# Side-chain changes in a minibinder against a VOC family protein

The target was a VOC family protein from Alphaproteobacteria.

Target sequence: MPATGLNHLSIPTSNLEKSVAFYREYFQMEPIPTYNFGFRTQYMRCGNQQVHVFELPETETRYQHFAMNVDDFMAVYEKASKAGLLDTTFGNPVNEMPDGSVQMYLRDPGGNLVEVDWPDARTLDQTKIPEWKKLSERHEQVGENLQATLYHTGR

Starting binder sequence: GYSEEQLESAAEVSKKYAGDDESFKSMADLFREDDDFSSDNLIEVLKIIYKLDDAFADEMRAALQ

In silico complex, binder last:
């Protein structure tokens, strides 16, 4: 039987309170009932899915990340930019993709890399995002690269 | 940011509701280290994580005003 979907994500932090506050403020995710695992953890609702935040030691996660859809891309961008959280691990922190979508990268208080996706660049005011670059201007997109897309919502 | 008077008042509220020294210090330090979040956000987070009620939230709001 095939996998039928992603069930949840689990992410570490060294400071549970700060991480929960971050996801509440940036993504309007609310805490939900959480099992007792014998260490500090908090489940959070993300649409019809969950993000699980756990307070256990983490040494390094440079490239591993997850991505969320949001209902207000500019609000998240403005908060992350003001707080200095935009991330350049993959070079540029805000990228227009060949499929016409836009992605940004930011770091949460646990140091986790978070991607935020928006389905249609044409609905954003690019002039408010100085970091905005097209992926195609950095790396040539040909053949099947031009067929790639993400499973966007709200397009 | 919070003033030292506000932080002292918040620490007293934290101490009143904490179940142990580690809980008290974790609660009090939240207001000391990060001023990017609203007091309502931080108070609600503390209420949920430490399983506290609206009495705590009301006292903490008053302490941080």
């Amino acid at each position: 039987m095939p996998a039928t979907g992603l069930n949840h994500l689990s992410i570490p932090t060294s400071n549970l309170e700060k991480s929960v506050a971050f996801y509440r403020e940036y993504f309007q995710m609310e805490p939900i009932p959480t099992y007792n695992f014998g260490f500090r953890t908090q489940y959070m609702r993300c649409g019809n899915q969950q993000v699980h935040v756990f307070e256990l030691p983490e040494t390094e996660t440079r490239y591993q990340h997850f991505a969320m859809n949001v209902d207000d891309f500019m609000a998240v961008y403005e908060k992350a930019s003001k707080a200095g959280l935009l991330d350049t691990t993959f070079g540029n922190p805000v990228n227009e993709m060949p499929d016409g979508s836009v992605q940004m990268y930011l770091r949460d208080p646990g140091g986790n890399l978070v991607e935020v996706d928006w389905p249609d660049a044409r609905t954003l005011d690019q002039t408010k995002i100085p970091e905005w670059k097209k992926l195609s201007e950095r790396h040539e997109q040909v053949g099947e690269n031009l067929q790639a897309t993400l499973y966007h919502t709200g397009r | 940011g919070y003033s030292e008077e506000q932080l002292e008042s918040a620490a007293e509220v934290s101490k009143k509701y904490a179940g142990d020294d580690e809980s008290f210090k974790s609660m009090a330090d939240l207001f000391r280290e990060d001023d990017d979040f609203s007091s309502d956000n931080l108070i609600e987070v503390l209420k949920i994580i430490y399983k506290l009620d609206d009495a705590f939230a009301d006292e903490m709001r008053a302490a941080l005003q």

All structures were computer models, and the effects on binding were predicted from them rather than measured.

## The loop before helix 3

The first variant changed binder Ser38→Lys, and it underperformed the starting design in silico. Ser38 lay in a loop, just grazing target Glu25. A lysine might have been expected to pair with that carboxylate, but the variant could not be placed reliably on the target, and so faint an original contact did not explain why.

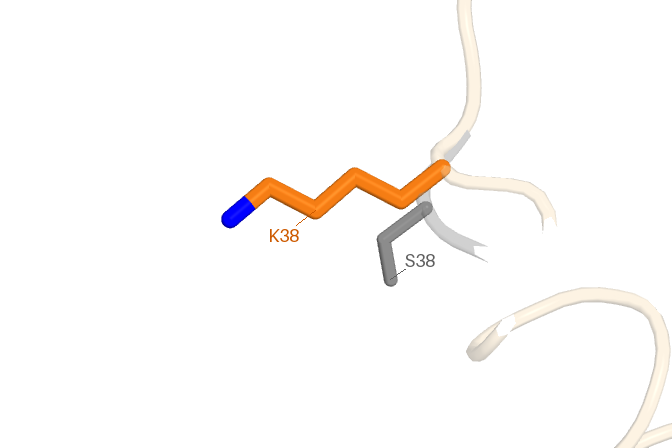
Ser38→Lys, with the old side chain in gray and the new in orange; target residues, blue in the close-ups, are too distant to appear here. Each close-up shows one of several predicted models, with close polar atoms joined by dashes; the text goes by what most predictions agree on, which may be fewer bonds.

Next door in the binder loop, Phe37→Lys was predicted to impair binding. The phenyl ring had rested against target Ala21, Phe22, Glu25 and Tyr26, whereas the lysine variant had no dependable binding mode. This largely nonpolar patch probably offered little compensation for stripping water from a charged amine.

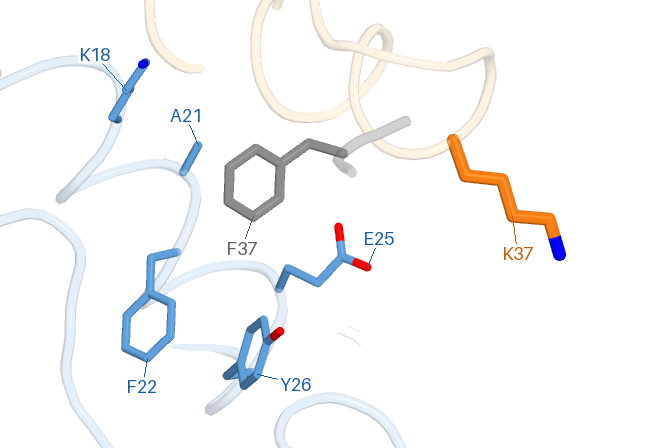
Phe37→Lys, laid onto the earlier design's pose, with target Lys18, Ala21, Phe22, Glu25 and Tyr26.

## The face of helix 3

With Val45→Phe in binder helix 3, the modelled interaction got much weaker than in the starting design. Valine had fitted against target Glu17, Val20 and Ala21, and with phenylalanine no convincing complex emerged. The likely reading was that the helices approached too closely here to admit an aromatic ring.

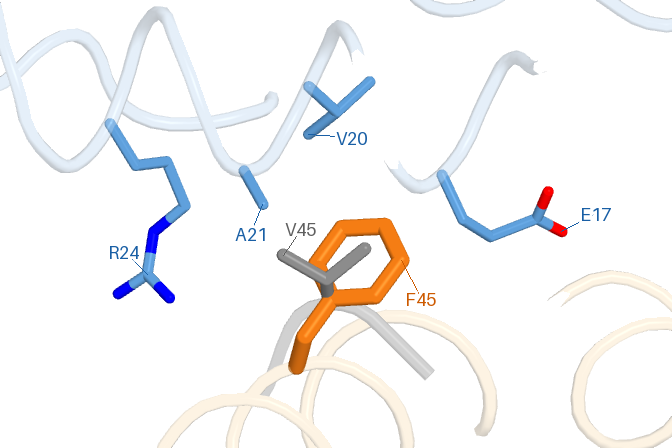
Val45→Phe beside target Glu17, Val20, Ala21 and Arg24.

One turn earlier in that helix, Asn41→Trp had a strongly negative predicted effect. Asn41 had packed against target Ala21 and hydrogen-bonded to both the Ala21 backbone and target Arg24. The variant's position on the target was uncertain, presumably because a bulky indole could neither fit the space nor reproduce the small amide's bonds.

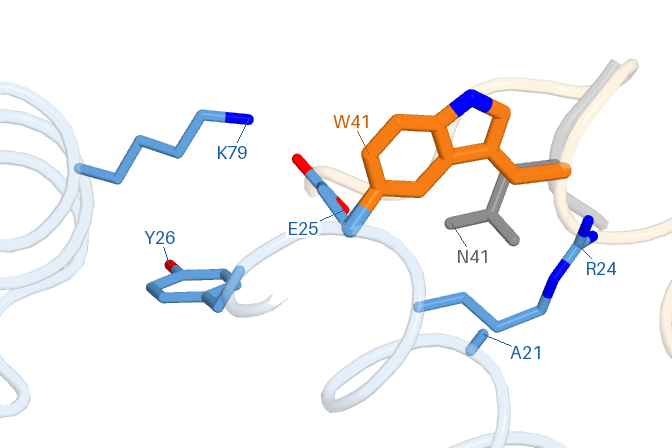
Asn41→Trp among target Ala21, Arg24, Glu25, Tyr26 and Lys79.

Combining Lys15→Leu in binder helix 1 with Val45→Ala was predicted to destabilize the complex, so the starting design remained the running best. Binder Lys15 had made no consistent target contact, while alanine removed the methyl groups that Val45 had presented to target Glu17, Val20 and Ala21. Lost packing was thus the more plausible cause, although the changes were not separated and the variant gave no trustworthy arrangement to inspect.

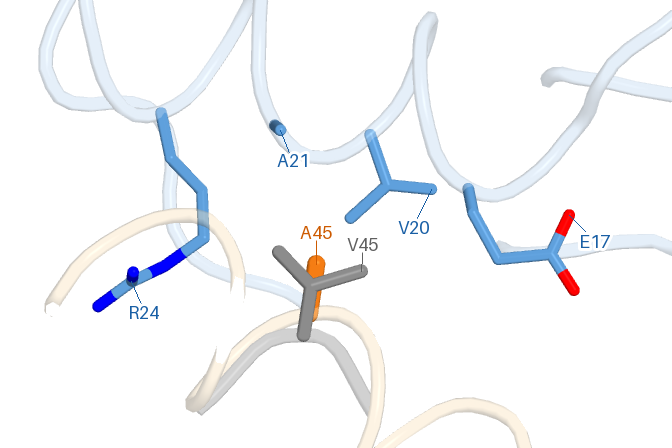
Val45→Ala opposite target Glu17, Val20, Ala21 and Arg24.

Leu42→Asn, also in binder helix 3, was predicted to improve binding and was carried forward in a new running best. Both side chains only brushed target Ala21, so the differences lay elsewhere. Binder Asp36 gained a salt bridge to target Lys82, binder Ser38 a backbone hydrogen bond to target Glu25, and binder Glu33 packing against target Lys18. Meanwhile, binder Asn41 lost its packing against target Ala21 and its backbone hydrogen bond to target Arg24, and binder Val45 lost contact with target Glu17. The binder may have settled differently, engaging its loop more closely, but the local contact did not reveal why.

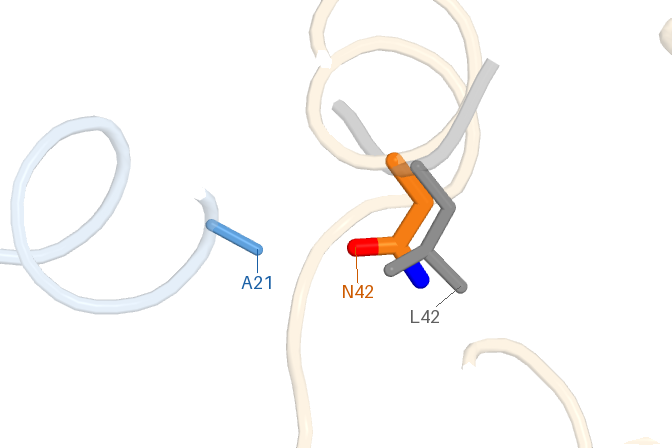
Leu42→Asn near target Ala21.

## Helices 2 and 3 and their connecting loop

The variant pairing Ser26→Asp in binder helix 2 with Leu46→Asn in helix 3 greatly underperformed the running best in silico. Binder Ser26 had skimmed target Glu17, and binder Leu46 had leaned on it; afterwards, no reliable docking was found. Aspartate could have repelled the glutamate, and asparagine could have given up useful nonpolar packing, but their shares could not be assigned.

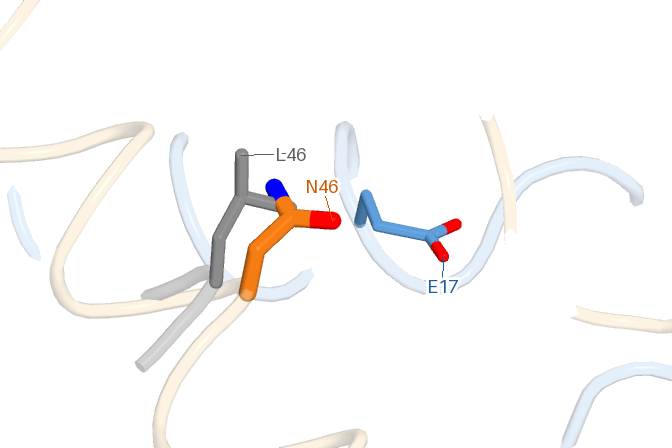
Leu46→Asn next to target Glu17.

In the binder loop, Asp36→Gly left predicted binding essentially unchanged and was not kept. The salt bridge to target Lys82 gave way to a glancing contact with target Glu25, and binder Glu33 stopped packing against target Lys18. The bridge apparently contributed little net stability, as is common for surface ion pairs competing with water.

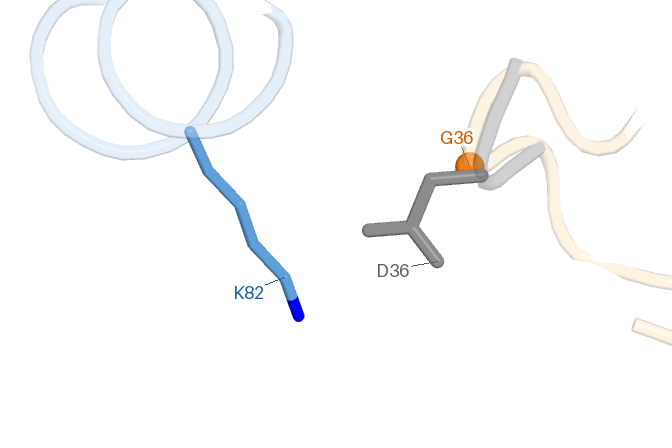
Asp36→Gly with target Lys82.

Binder Asn41→Glu was predicted to impair binding severely. In the running best, the asparagine hydrogen-bonded to the target's Ala21 backbone and Arg24 and lay against its Arg24 and Glu25. Despite the nearby arginine, the glutamate variant found no well-defined seat. A longer side chain, unable to donate a hydrogen bond and bringing negative charge toward target Glu25, probably suited the site poorly.

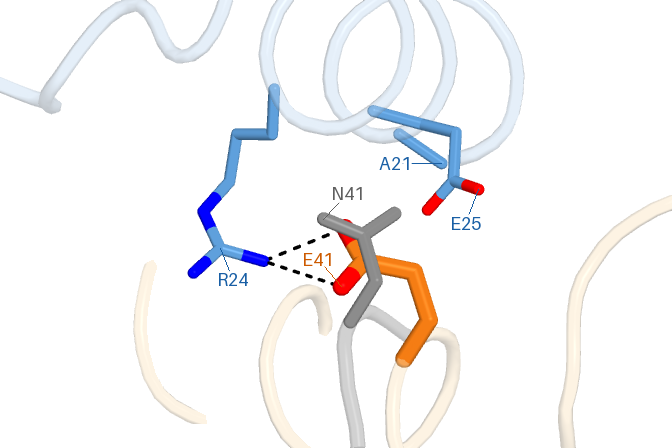
Asn41→Glu facing target Ala21, Arg24 and Glu25.

When binder Asp35→Gln was combined with Leu46→Asn, the predicted effect was strongly negative. The changes removed the charge that had paired with target Lys18 and the leucine that had touched target Glu17, leaving the bound geometry unresolved. Both variants containing Leu46→Asn had now fared very poorly, which cast suspicion on that change without isolating it.

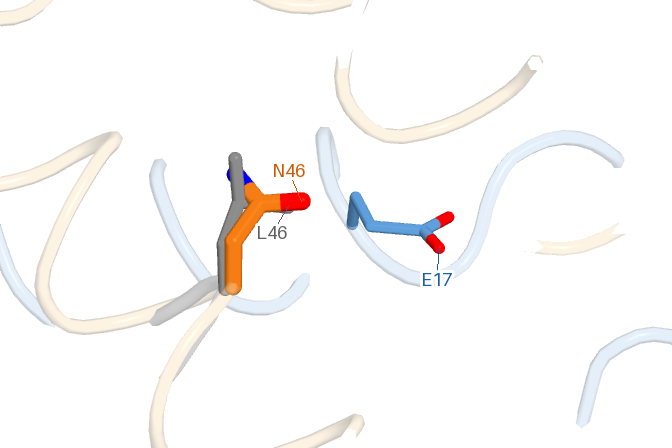
Leu46→Asn, in the variant also carrying Asp35→Gln, beside target Glu17.

Phe37→Leu in the binder loop, together with Ile49→Met in helix 3, made the modelled interaction stronger, and both entered the running best. Leu37 kept the ring's contacts with target Ala21, Phe22, Glu25 and Tyr26 and added target Lys18. Met49 covered target Leu16, Glu17 and Val20, just as isoleucine had in the preceding running best. Each change preserved hydrophobic character while altering shape, so a better fit at either site, or both, could have been responsible.

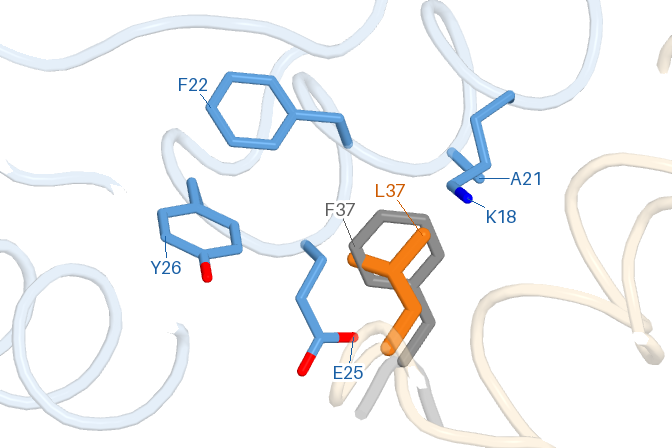
Phe37→Leu against target Lys18, Ala21, Phe22, Glu25 and Tyr26.

A further change in the binder loop, Asp35→Leu, was predicted to stabilize the complex and was also carried forward. Aspartate had formed a salt bridge with target Lys18. Leucine instead nestled against target Leu85 and Pro109 and made a backbone hydrogen bond to target Tyr26. Binder Asp36 gained a salt bridge and a backbone hydrogen bond with target Lys79, binder Leu30 exchanged target Glu17 for Ala21, and binder Glu33 lost its salt bridge to target Lys18. Covering a hydrophobic patch and securing the loop backbone seemed to outweigh the ion pairs surrendered.

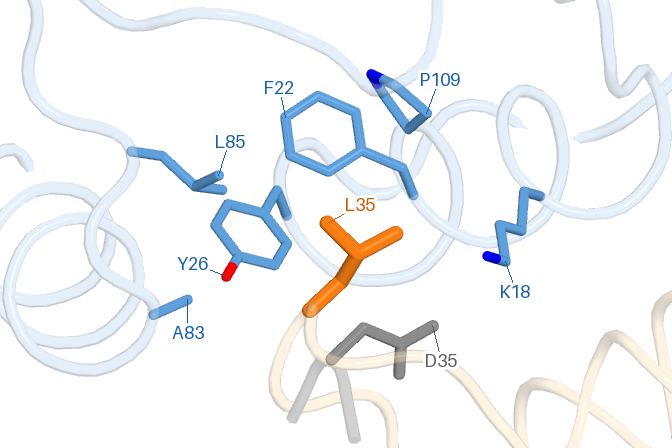
Asp35→Leu with target Lys18, Phe22, Tyr26, Ala83, Leu85 and Pro109.

## The helix 2 contact

With Leu30→Phe in binder helix 2, the variant underperformed the new running best in silico by a wide margin. The ring retained leucine's contacts with target Lys18 and Ala21 and reached target Glu17, while binder Leu37 picked up target Phe22. However, binder Ser26 came away from target Glu17, and binder Leu35 lost both its backbone bond to target Tyr26 and its packing against target Leu85. The larger residue may have shifted the binder enough to loosen the loop.

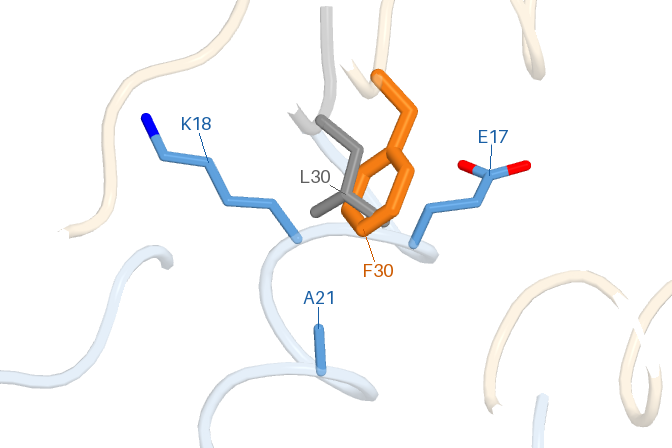
Leu30→Phe alongside target Glu17, Lys18 and Ala21.

At the same binder position, Leu30→Gln made the modelled interaction far weaker. Glutamine touched target Glu17 and Lys18 but not Ala21, and binder Glu33 recovered its salt bridge to target Lys18. As with phenylalanine, the new side chain met target Glu17 while binder Ser26 lost it. Together, these variants suggested that the site needed leucine's shape as well as its nonpolar character.

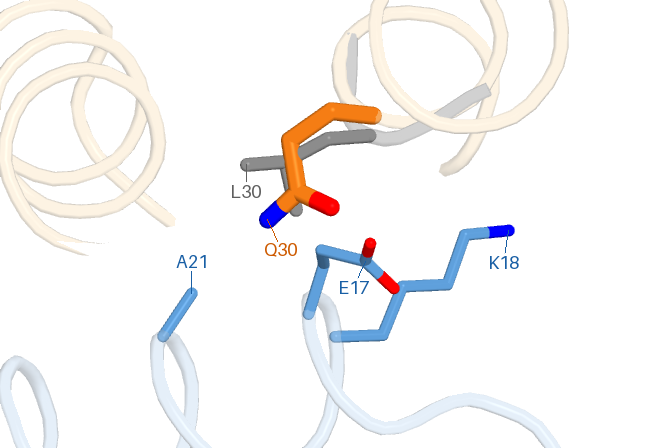
Leu30→Gln alongside target Glu17, Lys18 and Ala21.

## Polar and nonpolar contacts along helix 3

Binder Asn41→Asp was predicted to destabilize the complex greatly, and no credible bound orientation was obtained. Aspartate is nearly the size of asparagine and could in principle still have engaged target Arg24, but it lacks the amide NH2 needed to donate to the backbone carbonyl of target Ala21. Taken with the tryptophan and glutamate variants, this pointed to a need for a compact, neutral group able both to donate and to accept hydrogen bonds.

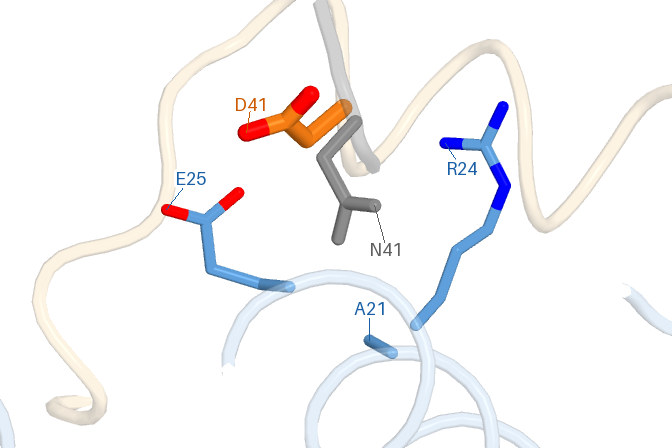
Asn41→Asp close to target Ala21, Arg24 and Glu25.

For the binder pair Val45→Leu and Tyr50→Arg, the predicted effect was large and negative. Val45 had sat against target Val20, Ala21 and Arg24, and Tyr50 had both packed against and hydrogen-bonded to target Glu17. The variant's placement was too doubtful to show whether arginine paired with that glutamate. Crowding by leucine would have matched the earlier Val45→Phe result, but loss of the tyrosine was also a possible cause.

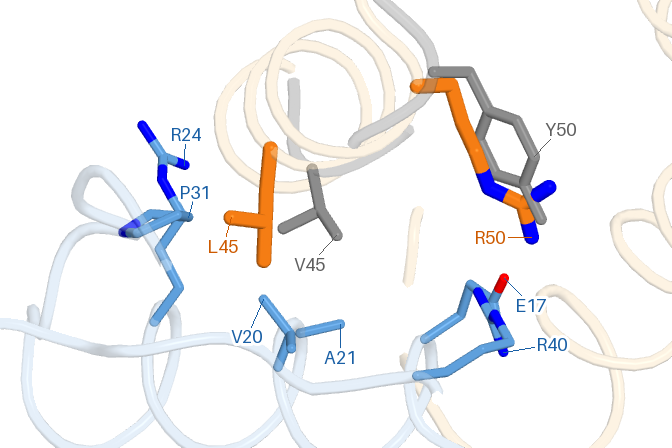
Val45→Leu and Tyr50→Arg, laid onto the earlier design's pose, with target Glu17, Val20, Ala21, Arg24, Pro31 and Arg40.

Binder Met49→Asn was predicted to impair binding sharply and was not kept. Methionine had stretched across target Leu16, Glu17 and Val20, and its replacement yielded no well-supported complex. Since isoleucine had also been accommodated here, asparagine was probably too short and too polar to cover this surface.

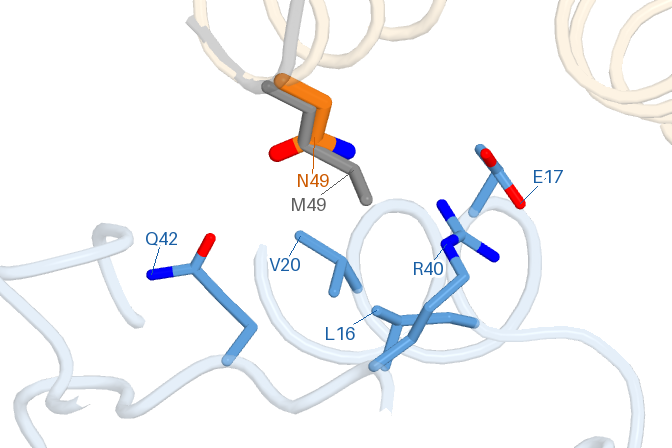
Met49→Asn, laid onto the earlier design's pose, with target Leu16, Glu17, Val20, Arg40 and Gln42.

## The interface as a whole

The overall best design carried Asp35→Leu, Phe37→Leu, Leu42→Asn and Ile49→Met. It far outperformed the starting design in silico, and its interface was predicted with confidence.

Final binder sequence: GYSEEQLESAAEVSKKYAGDDESFKSMADLFREDLDLSSDNNIEVLKIMYKLDDAFADEMRAALQ

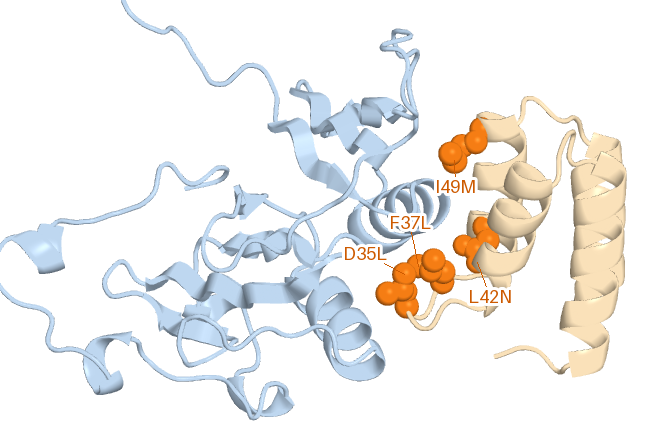
The final complex, with the target in pale blue, the binder in pale orange and the side chains that differ from the start as orange spheres.

The predictions favored a binder that laid well-fitted aliphatic side chains along the target helix spanning Leu16 to Tyr26. On the binder, this meant leucine at 30, a hydrophobic residue such as leucine at 37, compact valine at 45 and a sizeable nonpolar residue such as methionine at 49. Binder Leu35 extended that surface to target Leu85 and Pro109. Binder Leu46 and Tyr50 seemed worth preserving, although neither was changed alone.

Among the binder's polar residues, the clearest predicted preference was for Asn41, whose amide linked the target's Ala21 backbone and Arg24. Asparagine was also favored over leucine at binder position 42, apparently indirectly, and backbone hydrogen bonds tied the binder loop to target Glu25, Tyr26 and Lys79. Individual salt bridges looked more expendable. The models argued against lysine at binder positions 37 and 38, phenylalanine's bulk at 30 and 45, polar amides at 30 and 49, and acidic or bulky replacements for Asn41.